Our target is a DUF1844 domain-containing protein from an unclassified Candidatus Omnitrophota bacterium, and our binder is a nanobody. The structures are computer models, and every statement about binding is a prediction drawn from them, not a measurement.

Target sequence: MFISSLSMQAMIAMGKLQNPVTNKTEKNMGQAKYLIDTLGILKEKTKGNLDKDEESILEDSLFNLRMAYVEEKEK

Starting nanobody: QVQLVESGGGLVQAGGSLRLSCAASGFTISRRWPYWYRQAPGKEREWVAAILSSGGTTEYADSVKGRFTISRDNAKNTVYLQMNSLKPEDTAVYYCYVPGPKGYWGQGTQVTVSA

Co-folded model of the target and the binder:
């Protein structure tokens, strides 16, 4: 669940989900970029060491997070 | 052409149920993170539910937890929102959304819950 937790935090930081502590939508695009970049580093550092499910989750997470980031940045 | 089309909205009594559908075309929903949002009159659009991984992790806004269920059928390229125990406060236009360069939004489907 580590990848899912970071992905959720990034979506919260982009204002796509409510912050579960405050129950408010707040944006911190710097934090979102940091979390997405961290997942990218994780992908590179774990290359060849993930099972099929783990690799698919990481790939899908980066794709979806980067798409959401571009969308929010372009607003 | 990427398109999302919602259906299944309508008028329902409080305590009732509705199932919303969101048919996707022009892309495959199975690897995307679909969301449901809603917008009540005079309010800002708010997030309702999401599927956040290919493994099917689901998340919900506190106001709908335990009452709404998001799911998808990859064979039909469709996302669903099962809404149970509906309240007048759930009255809104419901939108399907998928992240993209400008965001991919459906046109919305009206849900009206009468007391």
């Amino acid at each position: 669940m580590f990848i899912s937790s970071l992905s959720m935090q990034a979506m919260i930081a982009m204002g796509k989900l409510q912050n579960p502590v405050t129950n408010k939508t707040e944006k911190n695009m710097g934090q979102a970029k940091y979390l997405i970049d961290t997942l990218g580093i994780l992908k590179e550092k774990t290359k060849g060491n993930l099972d099929k499910d783990e690799e698919s989750i990481l790939e899908d997470s980066l794709f979806n997070l980067r798409m959401a980031y571009v969308e929010e940045k372009e607003k | 052409q990427v398109q999302l089309v919602e259906s299944g909205g309508g008028l329902v009594q409080a305590g009732g149920s509705l199932r919303l559908s969101c048919a996707a075309s022009g892309f495959t929903i199975s690897r995307r993170w679909p969301y449901w949002y809603r917008q009540a009159p005079g309010k800002e659009r708010e997030w309702v539910a999401a599927i956040l991984s290919s493994g099917g992790t689901t998340e919900y806004a506190d106001s709908v937890k335990g009452r709404f269920t998001i799911s998808r059928d990859n064979a039909k390229n469709t996302v669903y929102l099962q809404m149970n125990s509906l309240k007048p406060e759930d009255t809104a236009v419901y939108y399907c959304y998928v992240p993209g360069p400008k965001g991919y939004w459906g046109q919305g489907t009206q849900v009206t819950v009468s007391a």

Residues are numbered straight along each chain, not by an antibody scheme. How does the starting design sit? In the model, it lies mostly across helical parts of the target. From CDR1, W33 nestles among the target's S7, M11, S61, N64 and L65, while R31 lies against D60, R32 against F63, and Y35 against M11 and L17. From CDR2, L52 and E59 cover M8, and S54 hydrogen-bonds to D60. From CDR3, Y97 hydrogen-bonds to K16 and E71, while P99 and P101 rest on M67. The framework helps too: Y37 and W47 meet the loop around K16 to Q18. This design is our first baseline. Now we change it, step by step.

Q: The first mutation is Y to M at position 35, in CDR1. The tyrosine rests on the target's M11 and L17. Does the variant bind the target less well than the baseline?

A: No, it is predicted to bind better, so M35 joins the baseline. The methionine touches the same two residues, M11 and L17. A likely reason is that a flexible, greasy side chain suits these greasy neighbors at least as well as a ring with a polar hydroxyl.

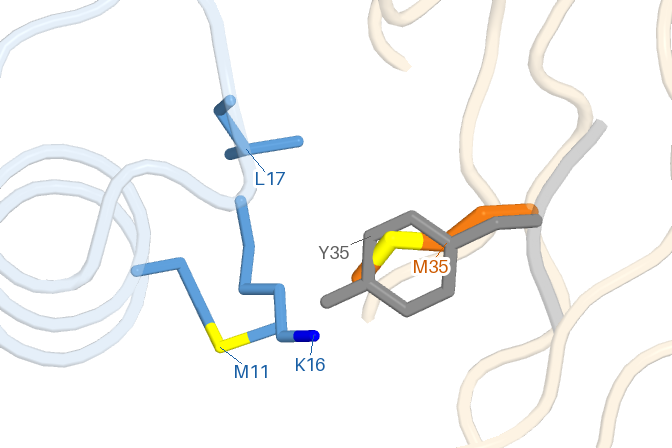
Y to M at position 35, with the old side chain in gray, the new one in orange, and the target's M11, K16 and L17 in blue. These views use one predicted model apiece and draw its polar contacts as dashes; only those that persist from model to model count as bonds in the text.

Q: Next comes W to E at position 33, also in CDR1. The tryptophan sits among the target's S7, M11, S61, N64 and L65, and its backbone hydrogen-bonds to N64. Is the predicted binding lower or higher after this mutation?

A: Much lower, and the baseline stands. The model no longer settles on a reliable placement for E33, so there are no new contacts to read. Probably a charged side chain is a poor substitute for a large aromatic one beside M11 and L65.

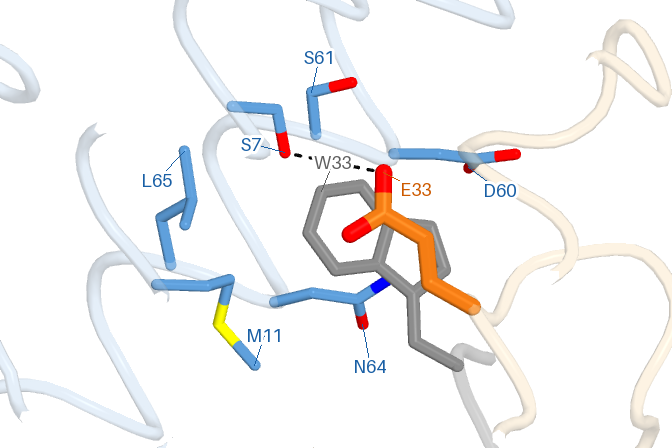
W to E at position 33, shown with the target's S7, M11, D60, S61, N64 and L65.

Q: I am working through a panel of designs and would appreciate your view: does L to G at position 52, in CDR2, make the binder stick better? The leucine covers the target's M8.

A: No, it is predicted to make binding far worse, and we keep L52. The position of G52 against the target is uncertain in the model. Glycine has no side chain to lay over M8, which may be much of the trouble.

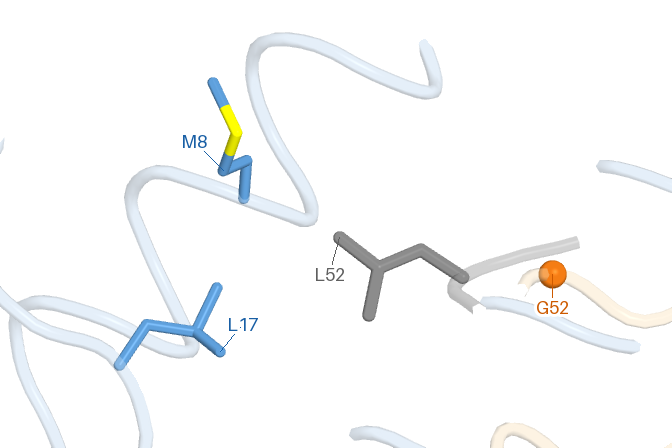
L to G at position 52, with the variant laid onto the earlier design's pose and the target's M8 and L17 drawn.

Q: Tell me plainly whether R to D at position 32 helps or harms the predicted binding. This CDR1 arginine lies along the target's F63.

A: Harms, and by a large margin, so R32 stays. D32 finds no dependable place in the model. Aspartate is short and negatively charged, so it likely cannot cover the F63 ring as the long arginine does.

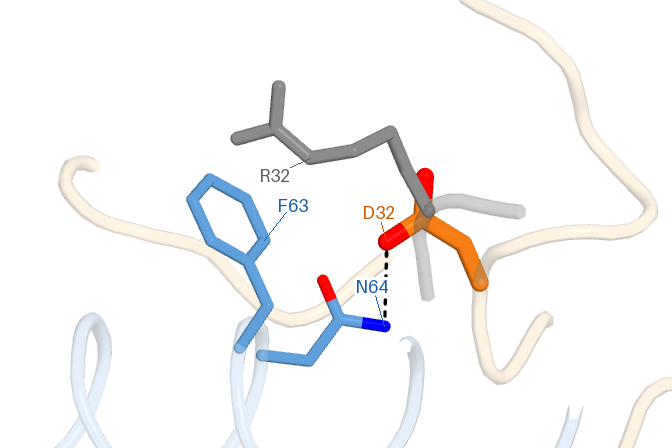
R to D at position 32, shown with the target's F63 and N64.

Q: Now G to L at position 103, in CDR3. The glycine only grazes the target's E71. Does the variant bind less well than the baseline?

A: Yes, far less well by prediction, and G103 is kept. The model is unsure where L103 goes. So slight a contact does not explain so large a drop; one possibility is that the loop relies on glycine's unusual backbone freedom.

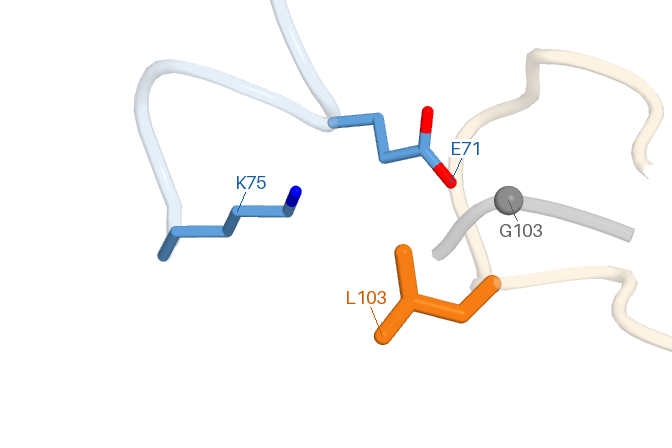
G to L at position 103, shown with the target's E71 and K75.

Q: Consider A to P at position 50, in CDR2, where the alanine makes slight contact with the target's L17. Is the predicted binding lower or higher?

A: Lower, so A50 remains. P50 makes only a light contact with M8, and nearby L52 loses its own hold on M8. Proline is rigid, so it may disturb the local backbone.

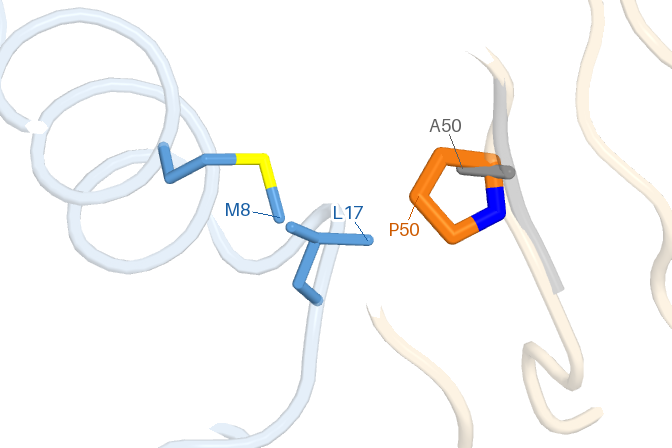
A to P at position 50, shown with the target's M8 and L17.

Q: Your view on another one, please: does G to Y at position 100, in CDR3, improve the binder's grip? The glycine lightly brushes the target's M67 and E71.

A: No, the predicted binding is far worse, and G100 stays. Y100 has no trustworthy placement in the model. The likely problem is bulk: a large ring now has to fit where there was no side chain at all.

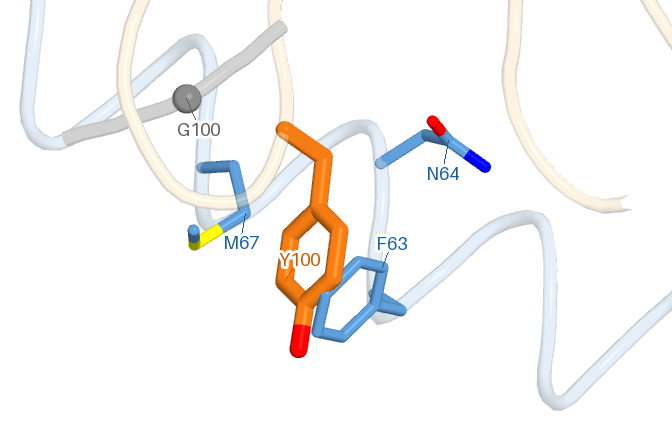
G to Y at position 100, with the variant laid onto the earlier design's pose and the target's F63, N64 and M67 drawn.

Q: This step combines three mutations: R to Q at position 32, Y to L at position 97, and P to R at position 101. R32 covers the target's F63, Y97 hydrogen-bonds to K16 and E71 and lies against both, and P101 rests on M67. Do they help or harm, taken together?

A: They harm, and the predicted loss is large, so none is carried forward. None of the three new residues is placed with confidence. Leucine cannot make the hydrogen bonds of the tyrosine hydroxyl, which may contribute, but the step cannot divide the blame.

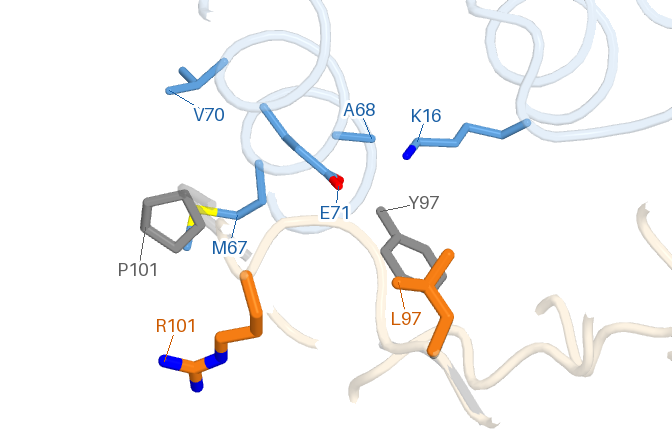
Y to L at position 97 and P to R at position 101, with the variant laid onto the earlier design's pose and the target's K16, M67, A68, V70 and E71 drawn.

Q: Another trio: R to S at position 32, W to Y at position 33, and P to H at position 101. The old residues cover the target's F63, the pocket around M11 and L65, and M67, respectively. Does this variant bind less well than the baseline?

A: Yes, far less well, according to the prediction, and the baseline is unchanged. All three replacements are poorly placed in the model. Serine and tyrosine are smaller than the residues they replace, so lost coverage is a plausible cause, though no single mutation can be singled out.

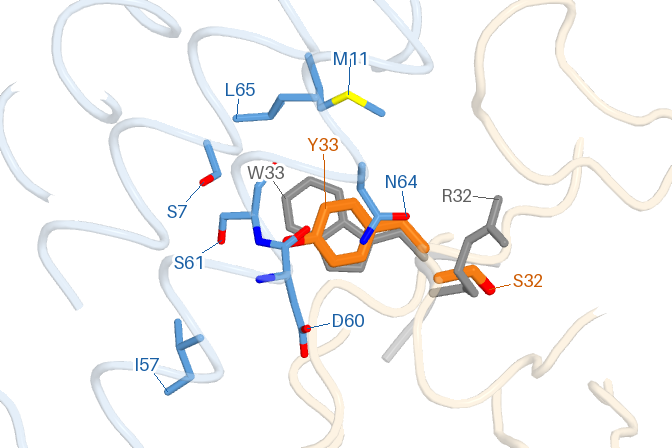
W to Y at position 33 and R to S at position 32, with the variant laid onto the earlier design's pose and the target's S7, M11, I57, D60, S61, N64 and L65 drawn.

Q: Three more together: R to Y at position 32, A to R at position 50, and K to N at position 102. R32 covers the target's F63, A50 grazes L17, and K102 grazes E71. Is the predicted binding lower or higher?

A: Neither; it is essentially the same, and the three are not adopted. Y32 still covers F63, perhaps because its ring is also large enough. R50 hydrogen-bonds to S7 and to the backbone of S4, and it touches M8, but L52 gives up its contact there. N102 still only grazes E71. Gains and losses may simply cancel.

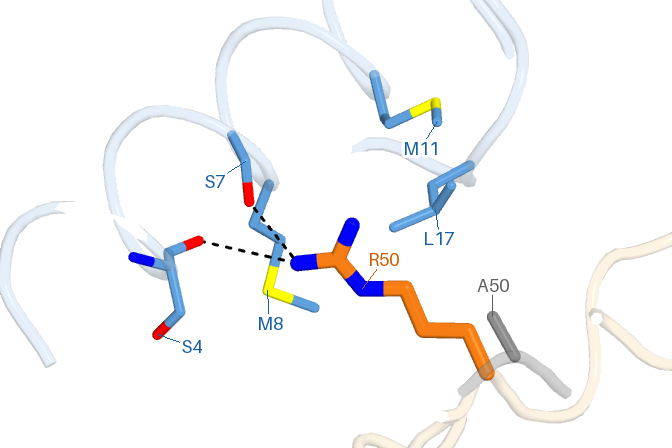
A to R at position 50, shown with the target's S4, S7, M8, M11 and L17.

Q: What do you make of P to Y at position 101, in CDR3, on its own? The proline rests on the target's M67. Does the change make the binder stick better?

A: No, it is predicted to be far worse, and P101 stays. Y101 cannot be placed reliably. Tyrosine is much bulkier than proline, so it may not fit in this spot.

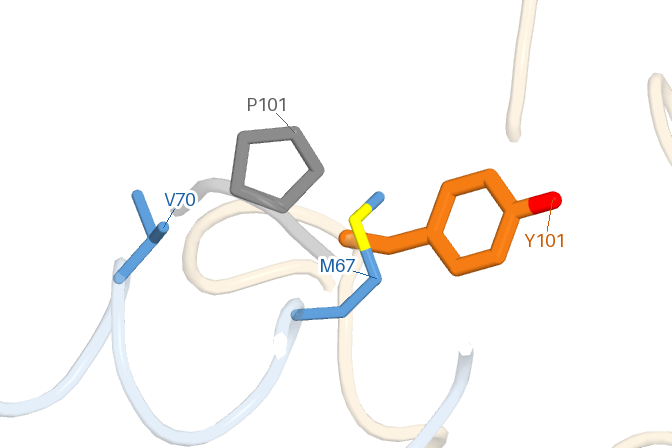
P to Y at position 101, with the variant laid onto the earlier design's pose and the target's M67 and V70 drawn.

Q: Tell me plainly: does P to E at position 99, in CDR3, help or harm? In the current baseline this proline lies against the target's N64 and A68.

A: Harms, with a large predicted loss, so P99 remains. The model gives E99 no settled position. A negative charge is probably unwelcome near greasy A68 and M67, with acidic E71 also close by.

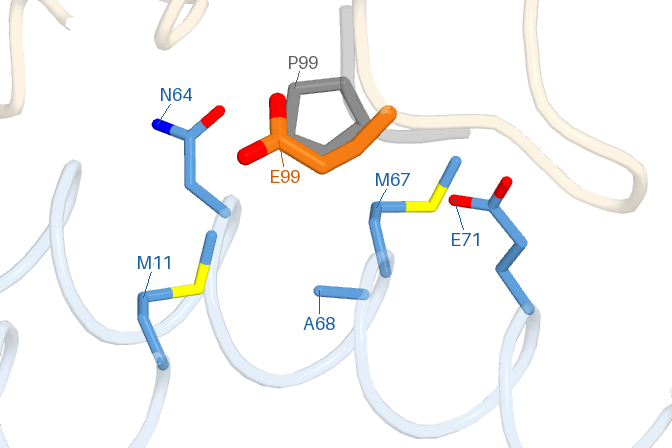
P to E at position 99, shown with the target's M11, N64, M67, A68 and E71.

Q: Turn to G to F at position 55, in CDR2. The glycine has no steady contact with the target. Does the variant bind less well than the baseline?

A: No, it is predicted to bind better, and F55 joins M35 in the baseline. The new ring lies against the target's I3, S4, S7 and I57, and P101 gains a backbone-to-backbone hydrogen bond with E71. The likely reason is that a large aromatic side chain covers greasy surface that glycine leaves bare.

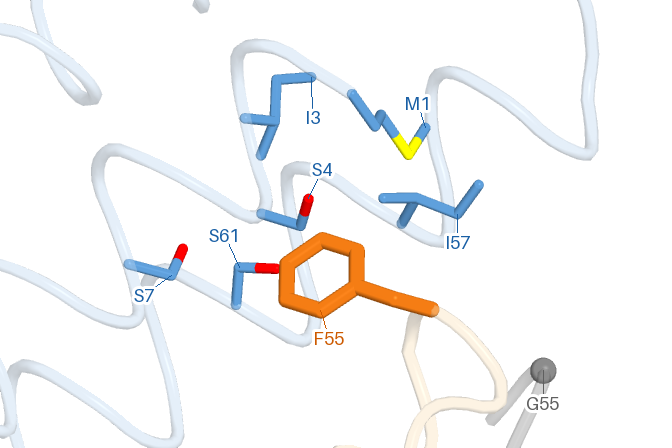
G to F at position 55, with the old binder laid onto the new pose and the target's M1, I3, S4, S7, I57 and S61 drawn.

Q: Three mutations at once: S to G at position 30, L to F at position 52, and P to V at position 99. S30 has no steady contact, L52 covers the target's M8, and P99 touches A68. Is the predicted binding lower or higher?

A: Higher, so G30, F52 and V99 are all carried forward. F52 reaches both M8 and L17, V99 touches N64 and M67, and G30 still touches nothing steadily. Elsewhere, R31 gains F63 and F55 gains S61, while M35 loses L17 and the binder's D62 loses its contacts with Q18 and N23. Broader greasy coverage by F52 may help, but the credit belongs to the set.

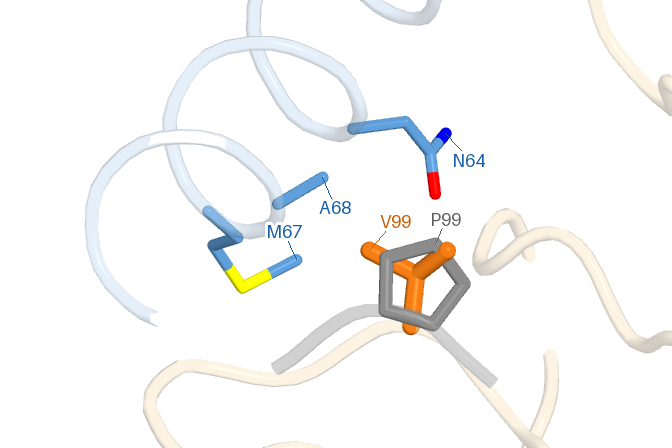
P to V at position 99, shown with the target's N64, M67 and A68.

Q: I would value your view on this trio: S to A at position 54, P to A at position 101, and G to R at position 103. S54 touches the target's D60 and hydrogen-bonds to S61, P101 covers M67 and shares a backbone hydrogen bond with E71, and G103 grazes E71. Does the binder stick better?

A: No, the prediction is worse binding, and the baseline holds. A54 still touches D60 but cannot hydrogen-bond to S61 through its side chain. A101 keeps a backbone hydrogen bond to E71 but loses M67, and R103 has no steady contact. Any of these losses could matter; the step does not separate them.

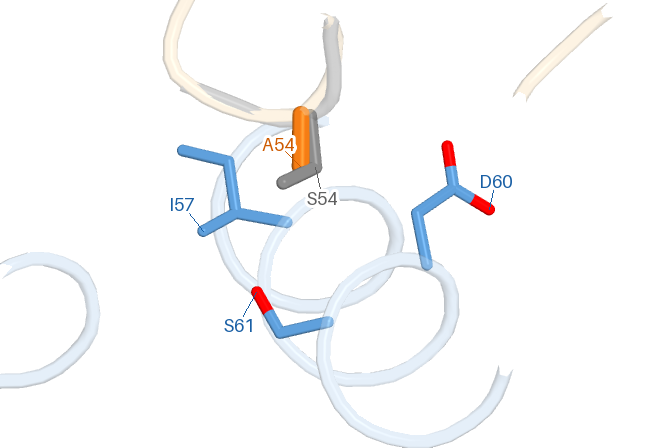
S to A at position 54, shown with the target's I57, D60 and S61.

Q: And P to S at position 101, alone? The proline covers the target's M67 and shares a backbone hydrogen bond with E71. Help or harm?

A: Harm, by prediction, so P101 is retained. S101 keeps a backbone hydrogen bond to E71 but loses M67. G100 and K102 add backbone hydrogen bonds to E71, and V99 gains A68, yet Y97 no longer rests on E71. Serine is small and polar, so the lost greasy contact with M67 is a reasonable suspect.

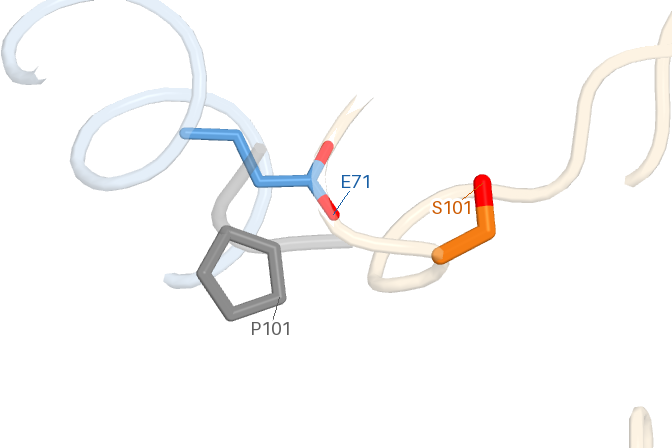
P to S at position 101, with the old binder laid onto the new pose and the target's E71 drawn.

The best design overall is therefore the baseline we now hold, with G30, M35, F52, F55 and V99. It is predicted to bind far better than the starting design.

Best design: QVQLVESGGGLVQAGGSLRLSCAASGFTIGRRWPMWYRQAPGKEREWVAAIFSSFGTTEYADSVKGRFTISRDNAKNTVYLQMNSLKPEDTAVYYCYVVGPKGYWGQGTQVTVSA

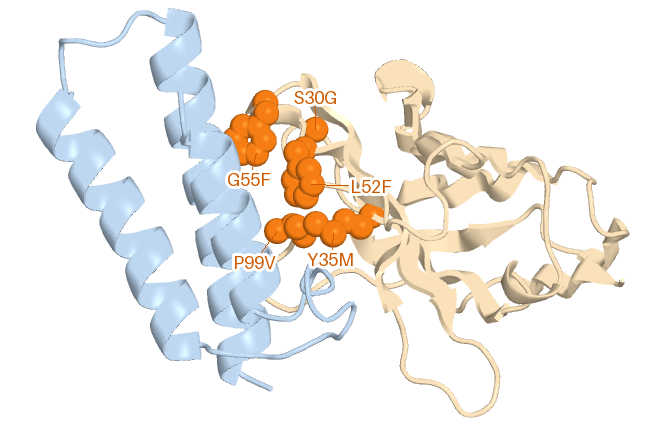
The whole complex of the best design, with the target in pale blue, the binder in pale orange, and the side chains that differ from the start as orange spheres.

So what does this target want from a binder? The predictions favor broad, greasy coverage, with polar contacts at the edges. At the center, keep W33 among M11, S61, N64 and L65; glutamate there is predicted to be very costly. Position 32 wants a side chain large enough to cover F63: arginine serves, tyrosine holds level within a trio, and aspartate does badly. Methionine is favored over tyrosine at position 35.

In CDR2, phenylalanine at position 55 is a clear predicted gain by itself. Position 52 wants a greasy side chain over M8, not glycine; phenylalanine looks promising, though it arrived with two other changes. Proline is disfavored at position 50.

In CDR3, keep P101 on M67, since both tyrosine and serine lose predicted binding there. Position 99 accepts proline, or valine as part of a set, but not glutamate. Leave positions 100 and 103 as glycine. Y97, which hydrogen-bonds to K16 and E71, and S54, which hydrogen-bonds to S61, are sensible to keep, but their replacements were only tried in combinations. R31, never changed here, forms a salt bridge with D60 and is worth preserving. Above all, avoid putting acidic side chains into the greasy contacts, or bulk where the CDR3 loop has glycine.